# Fitting a nanobody to a DUF2147 domain

A site that mixes greasy side chains, exposed backbone and arginines asks a binder to cover nonpolar surface while also satisfying the polar groups it buries. The DUF2147 domain-containing protein from Aquabacterium sp. posed this problem to a 126-residue nanobody. No experimental measurements were used, and all structures and binding effects were computational predictions.

Target sequence: MARILSTFLRRGALALSCLAGAAHAGDLPALAGRWLTANGNLEVDFQPCGDAWCGKVIRELGNQSMSRPGEAMDAADRAPIVGRTLVSDLRPGNCNTADDITYSLPSDCGTWYGTIYNRENGRSYDTTLQVDGEGRLVVRPYVGLPFIGRTLLWTRADDGLAPTAAGKPDTAHTAQAAK

Starting nanobody: QVQLVESGGGLVQAGGSLRLSCAASGNLYDEHYMGWYRQTPGSQRELVATILLRGGTFAGNTNYVDSVKGRFTISGDNAKNTVYLQMSSLKPEDTAVYYCNLIDFTGEILGYDEYWGQGTQVTVSS

This is the structural model for those sequences.
Amino acid sequence: MARILSTFLRRGALALSCLAGAAHAGDLPALAGRWLTANGNLEVDFQPCGDAWCGKVIRELGNQSMSRPGEAMDAADRAPIVGRTLVSDLRPGNCNTADDITYSLPSDCGTWYGTIYNRENGRSYDTTLQVDGEGRLVVRPYVGLPFIGRTLLWTRADDGLAPTAAGKPDTAHTAQAAK
Amino acid sequence: QVQLVESGGGLVQAGGSLRLSCAASGNLYDEHYMGWYRQTPGSQRELVATILLRGGTFAGNTNYVDSVKGRFTISGDNAKNTVYLQMSSLKPEDTAVYYCNLIDFTGEILGYDEYWGQGTQVTVSS
């Protein structure tokens, strides 16, 4: 399990190093990082925001209507989307254990709850997010009860690549973005 | 723009049957849920049953509240954009206004539009 290591000015014993390399499973949630939306319109980066997590738009790659596939979007909110928060207030579900008597309910560990913004109609909606066993981000906006919802699949972007020097174009993605 | 028209309510004796219909008109997206909620005075609307329609086709994903399982059946007629609630073995506690509901999921990353019928009274006499 995760070790708690501390970095101190003086190193006298292993106990004083209890913060160094402290990694617990889930230092970053599985949804962290960059994802392409299901229709390829947006690249979204998930990072901490206050005491929650948020998905911020970092690239606009297309302008397909979200409500009428194949048609161009005529958005109610025409403000530029890059730099804006698309998914907000993401909070994890319960990862209860057998020893936690305050959590007698079934676990929804790995599921995140938040709000997703739709610029096409200017509204926000409740949603769940979860990374599945195949590494896809399952985005499921829902109505009241979670079984009344729609499942969208987002794919990871720039997965596993080390950052390059600032300013270098990503030639593998430039041809896709031009379309 | 989307409109829901319910029919089939009325008065029936306990143990009897009724069939509710809800016809949807207007432009719908590829995936939507239709279903029934019910409400008694002073209470919140309670889910009764839902069914998923995809591409105008009955997808077979049905859900029921426990108190009606085995007695009520939801089904759809894809050609008419219509859902039915077959209610059997009716009890006095099934007495309520029944509302048709449609949740129309739009696009790939968005939420939904929600529509309600005006309601139809079902009264089950003891």

Numbering runs sequentially along each chain, following no antibody scheme. All mutations were in the nanobody, and each variant was compared with its parent, the best design up to that point.

## CDR3 and the CDR1 contact with the target's loop

The first mutation, E108S, replaced a CDR3 glutamate that lay against target A38, N39 and L152 and hydrogen-bonded to the N39 backbone. The variant ranked about level with the parent and was not retained. Serine instead touched target S67 and formed hydrogen bonds with N118 and, through its backbone, R150, apparently an even trade.

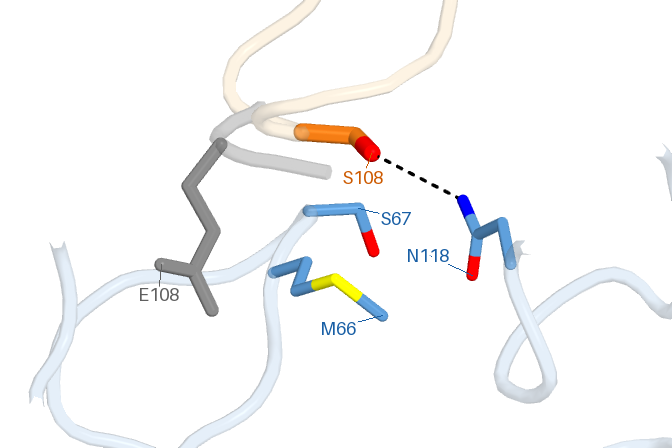
E108S near target M66, S67 and N118, with the old side chain gray, the new one orange and target residues blue. These views use one predicted model apiece and draw its polar contacts as dashes; a bond that most other predictions lack is treated as absent in the text.

E108V was next paired with F105D, which removed a CDR3 ring resting on target I148, G149 and R150. The pair was predicted to bind worse and gave no reliable pose. A carboxylate would suit that largely nonpolar patch poorly, although valine may have contributed.

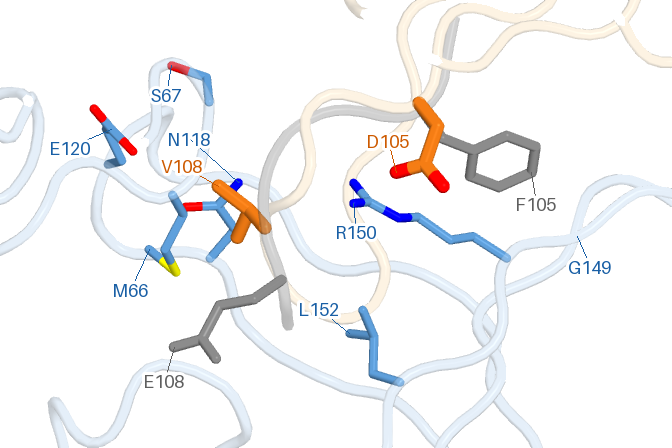
E108V and F105D with target M66, S67, G149 and R150.

In CDR1, Y33L replaced a tyrosine that covered target I148 and G149 and hydrogen-bonded to the backbone of F147 and G149. It underperformed in silico, with no dependable placement. Leucine preserved hydrophobicity but lacked the hydroxyl, suggesting that nonpolar contact alone was insufficient.

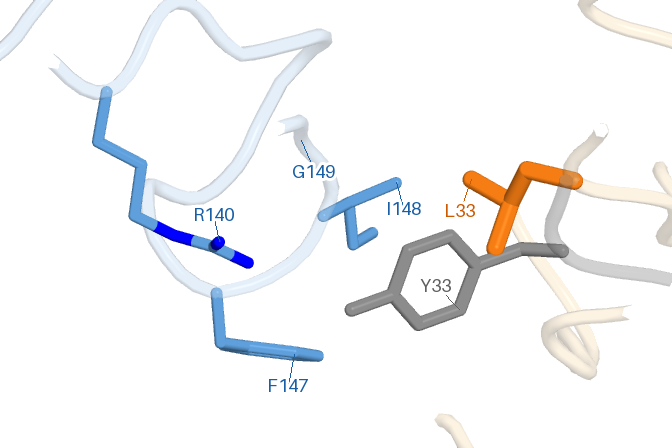
Y33L beside target R140, F147, I148 and G149.

Y33K changed the same tyrosine, while T106A removed a CDR3 threonine touching target S67. This variant also ranked worse, and its pose was uncertain. Lysine can donate hydrogen bonds, but it lacks a flat ring and would bring positive charge near target R140, a plausible though unisolated cause.

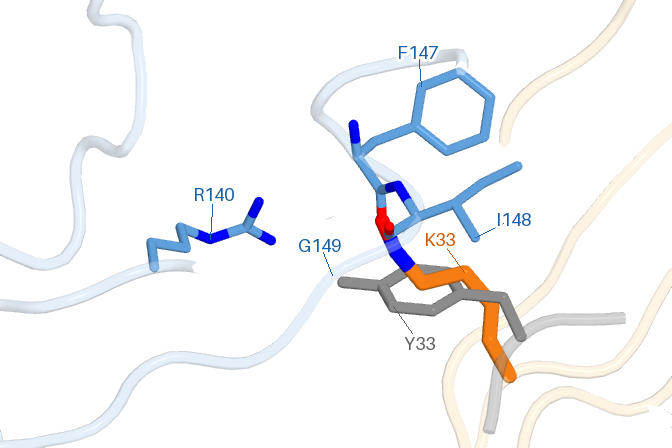
Y33K beside target R140, F147, I148 and G149.

## Around the target's arginines

D113E lengthened a CDR3 aspartate that had no persistent target contact. The variant was predicted to bind better and became the parent. Glutamate made no stable contact in this model either, although nanobody Y33 gained a hydrogen bond to target R140. The contacts offered no direct explanation.

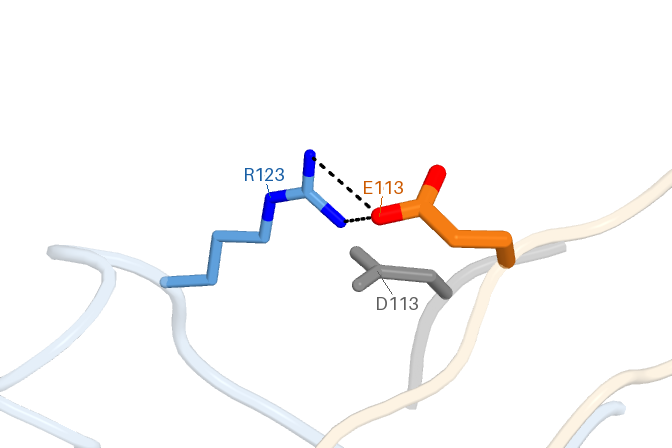
D113E and target R123.

E31D shortened the CDR1 partner in a salt bridge with target R150, and T106H replaced a residue whose backbone now bonded to the same arginine. The result was expected to be a weaker binder and could not be placed with confidence. Aspartate may have fallen short of the arginine, or histidine may have crowded the loop.

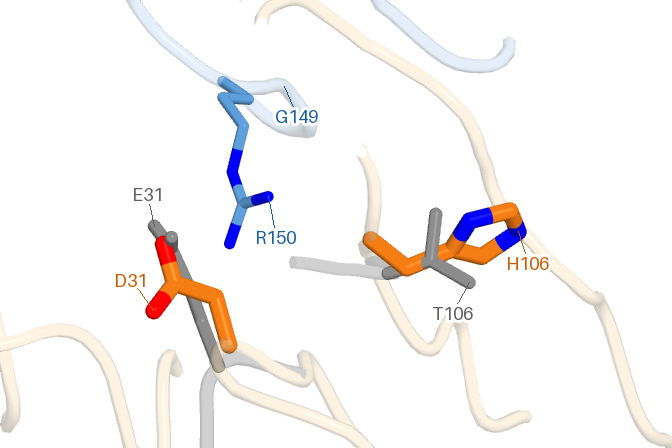
E31D and T106H near target G149 and R150.

## The flanks and middle of CDR3

I103Y, G107S and Y112K were introduced together. In the parent, I103 touched target V143 and I148, the G107 backbone bonded to R150, and Y112 lay against Y125 and V143. The variant ranked far worse and lacked a credible pose. Added bulk, restricted backbone freedom and a charge in place of a ring were all possible causes.

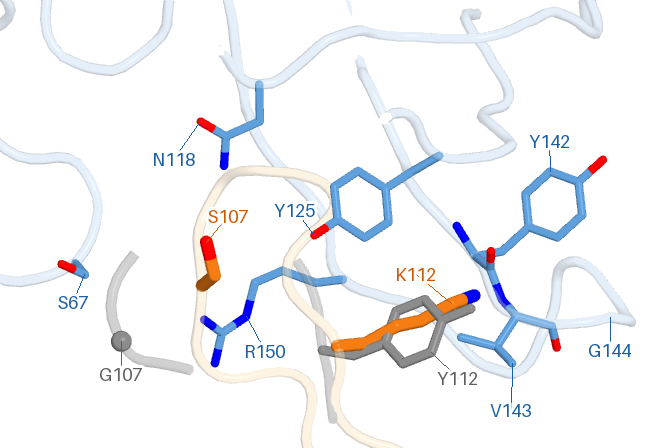
Y112K and G107S with target S67, Y125, V143 and R150.

Y33W and T106L enlarged the tyrosine bonded to target R140 and the F147 and G149 backbone, and the threonine bonded to R150. The combination underperformed in silico. The pose shifted, with tryptophan retaining only contact with target I148 and leucine merely grazing S67, N118 and N121. Like the earlier replacements, tryptophan probably could not reproduce tyrosine's hydrogen bonds, though T106L confounded the comparison.

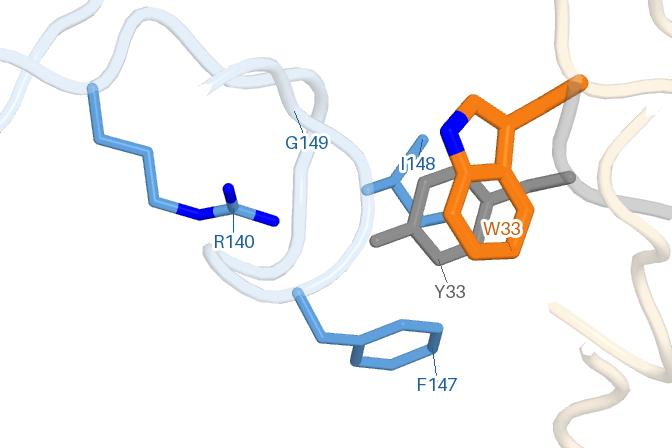
Y33W beside target R140, F147, I148 and G149.

E108S returned alongside L110I. In this parent, E108 shared a backbone hydrogen bond with target M66, while L110 nestled against I116, N118, Y125 and P141 and bonded to N118 through its backbone. The variant outperformed the parent in silico, and both mutations were carried forward. Serine again engaged target S67, N118 and R150, while isoleucine kept leucine's contacts and added L152. The earlier neutrality of E108S pointed toward a better fit by isoleucine, but that test had used a different parent.

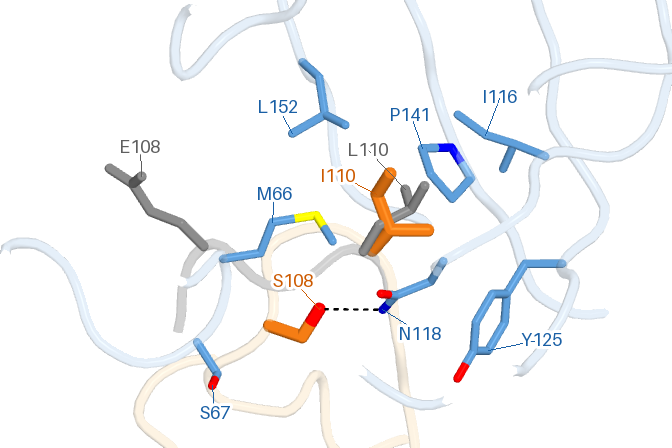
L110I and E108S among target M66, S67, I116, N118, Y125, P141 and L152.

I110S then put a small polar residue in place of that isoleucine, amid target I116, Y125, P141 and L152. It was predicted to bind far worse, and no convincing complex emerged. Serine presumably left this hydrophobic pocket unfilled, and as a single mutation it marked the position as central.

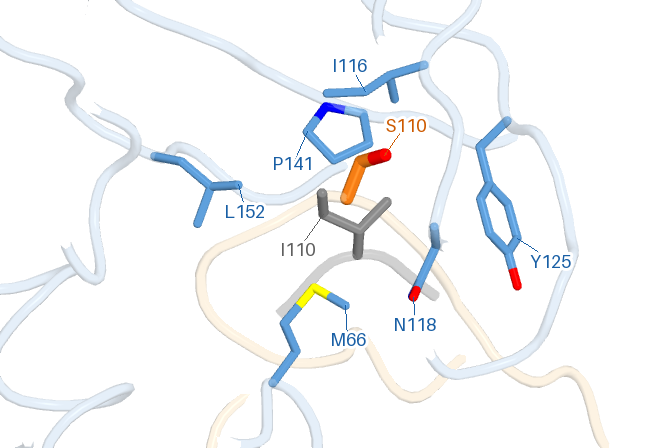
I110S among target M66, I116, N118, Y125, P141 and L152.

## CDR2 and the second half of CDR3

T57S altered a CDR2 residue with no lasting target contact, and E114Q neutralized a CDR3 glutamate that only brushed target V143. The ranking was essentially unchanged, so the parent stayed. Neither position gained contacts, as befitted peripheral residues. Elsewhere, nanobody T50 reached target F147 and T106 lost its bond to R150.

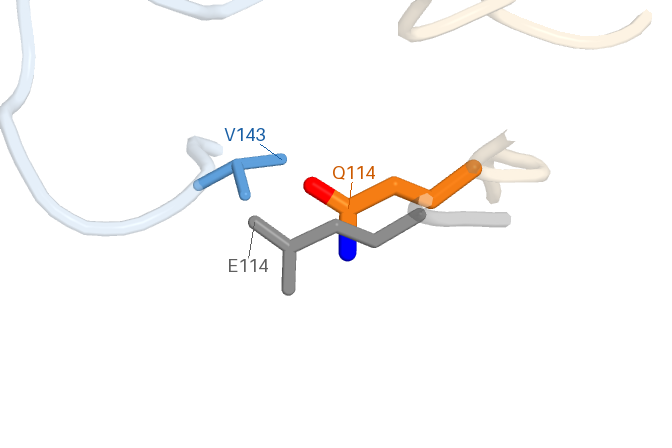
E114Q and target V143.

E113W replaced a glutamate that, in the current parent, formed a salt bridge with target R123. The variant was expected to be a weaker binder. Tryptophan lay against the arginine but could not pair with its charge, and nanobody Y33 lost contact with target G149. The salt bridge suggested, in hindsight, that glutamate's reach had helped D113E.

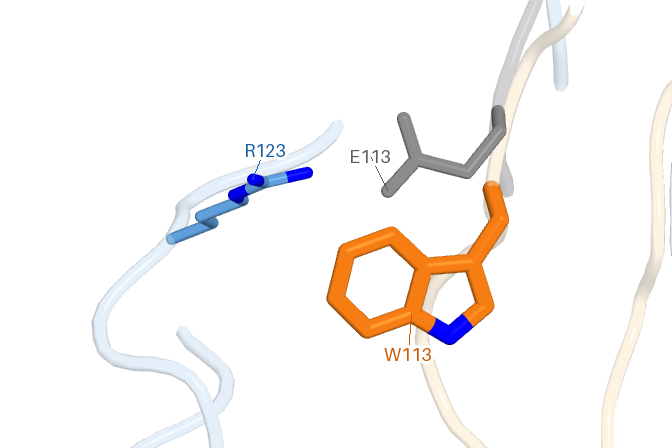
E113W and target R123.

S108D and I109K placed charges where serine had bonded to target N118 and R150, and where isoleucine had touched M66 and paired with its backbone. This variant ranked worse. Aspartate kept the N118 bond but approached target E120, while lysine lay near R150 and lacked the M66 pairing. Nanobody I110 also lost its backbone bond to N118. Like-charge repulsion at either site could have disturbed the loop.

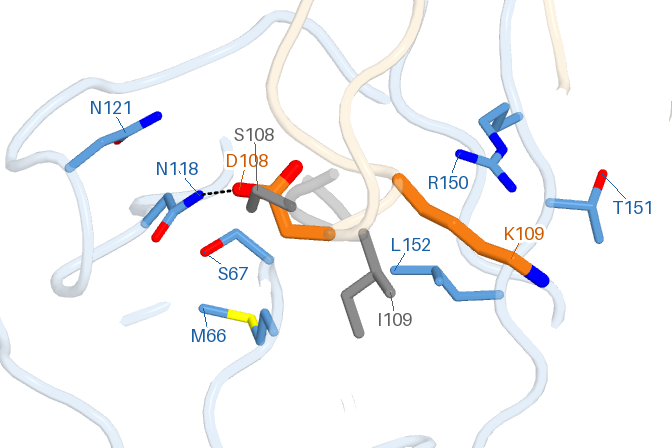
S108D and I109K with target M66, S67, N118, R150 and L152.

Y112F removed the hydroxyl from the ring resting on target Y125 and V143. It was predicted to bind worse. Phenylalanine preserved both contacts and added target Y142, while nanobody T106 lost its bond to R150. Because the hydroxyl had no steady partner, the reason remained unclear.

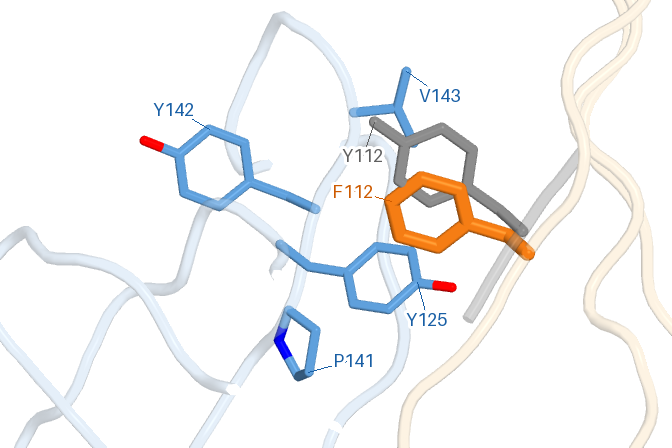
Y112F with target Y125, P141, Y142 and V143.

## CDR1 and CDR3 along the target's strands

H32Y, T106G and E114Q changed, respectively, a CDR1 histidine without steady target contact, the threonine whose backbone bonded to target R150, and the glutamate grazing V143. The variant outperformed its parent in silico by a wide margin, and all three mutations were kept. The new residues touched the target little or not at all, but nanobody E31 gained packing against target R150, and F105 against I148. Glycine may have let CDR3 settle, or tyrosine may have supported CDR1. E114Q had been neutral alongside T57S, but no mutation was isolated.

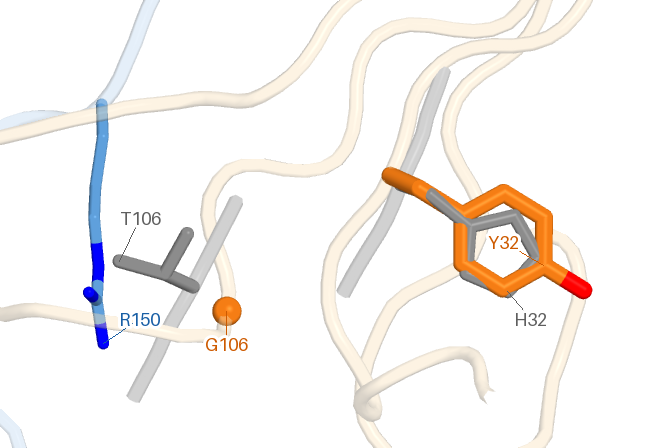
T106G and H32Y with target R150.

F105Q, S108I and I110F replaced the ring covering target V143, I148, G149 and R150, the serine beside S67, and the isoleucine contacting M66, I116, N118, Y125 and L152. The variant ranked far worse, with no trustworthy pose. Glutamine gave up aromatic packing, and either larger residue may have overfilled its space.

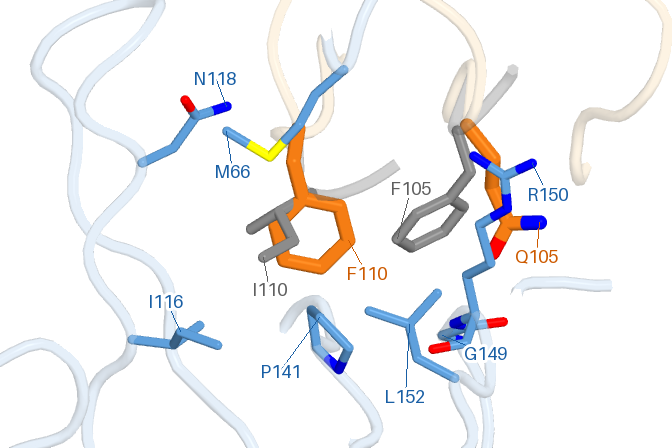
I110F and F105Q with target M66, I116, N118, G149, R150 and L152.

I110S was combined with E113D, shrinking both the pocket isoleucine and the glutamate paired with target R123. The result was expected to be a much weaker binder, and its position on the target was unresolved. I110S alone had caused a similarly large decline, so any cost of the shorter acid could not be separated.

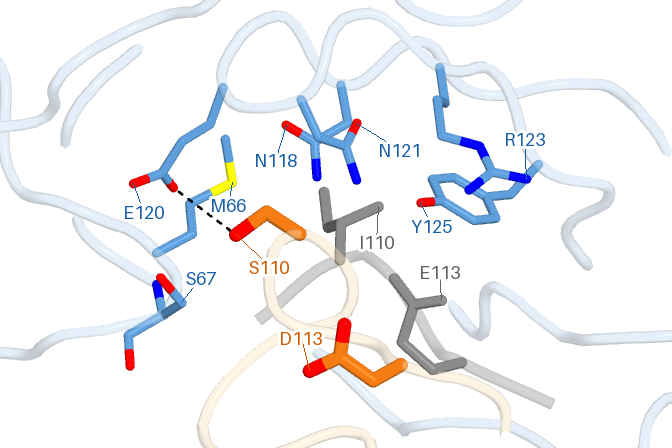
I110S and E113D with target M66, N118, R123 and Y125.

## What the target asked of a binder

The best design carried H32Y, T106G, E108S, L110I, D113E and E114Q. It ranked far better than the starting nanobody and had a confidently predicted interface.

Best design: QVQLVESGGGLVQAGGSLRLSCAASGNLYDEYYMGWYRQTPGSQRELVATILLRGGTFAGNTNYVDSVKGRFTISGDNAKNTVYLQMSSLKPEDTAVYYCNLIDFGGSIIGYEQYWGQGTQVTVSS

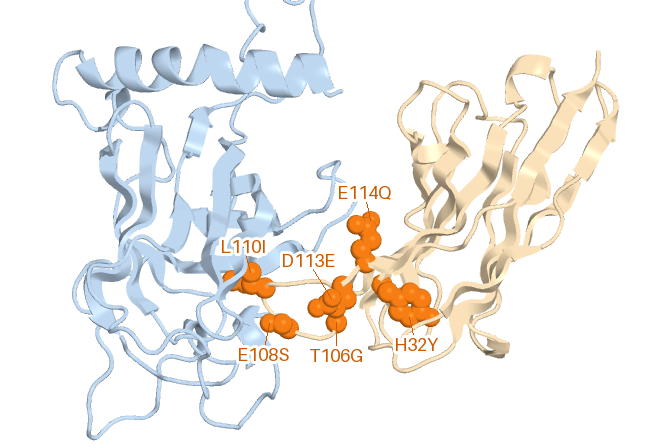
The final complex, with the target pale blue, the nanobody pale orange and side chains that differ from the start as orange spheres.

The predictions favored an aliphatic residue at nanobody position 110, with isoleucine filling the pocket of target M66, I116, Y125 and L152, and I109 packing beside it. They favored tyrosine at 33, to cover target I148 and G149 while bonding to R140 and the loop backbone, and tyrosine over phenylalanine at 112. Nanobody F105 and I103 covered the surface around target V143, while L47, T50 and N63 met F147.

At the edges, glutamates at 31 and 113 paired with target R150 and R123. Small residues at 106 and 108 accompanied the gains, although their individual contributions were unproven. The predictions argued against a small polar residue at 110 and the tested replacements of Y33 and E113. Less certainly, they disfavored bulk at 106, polar substitutes for F105, and charges at 108 and 109 that faced like charges on the target.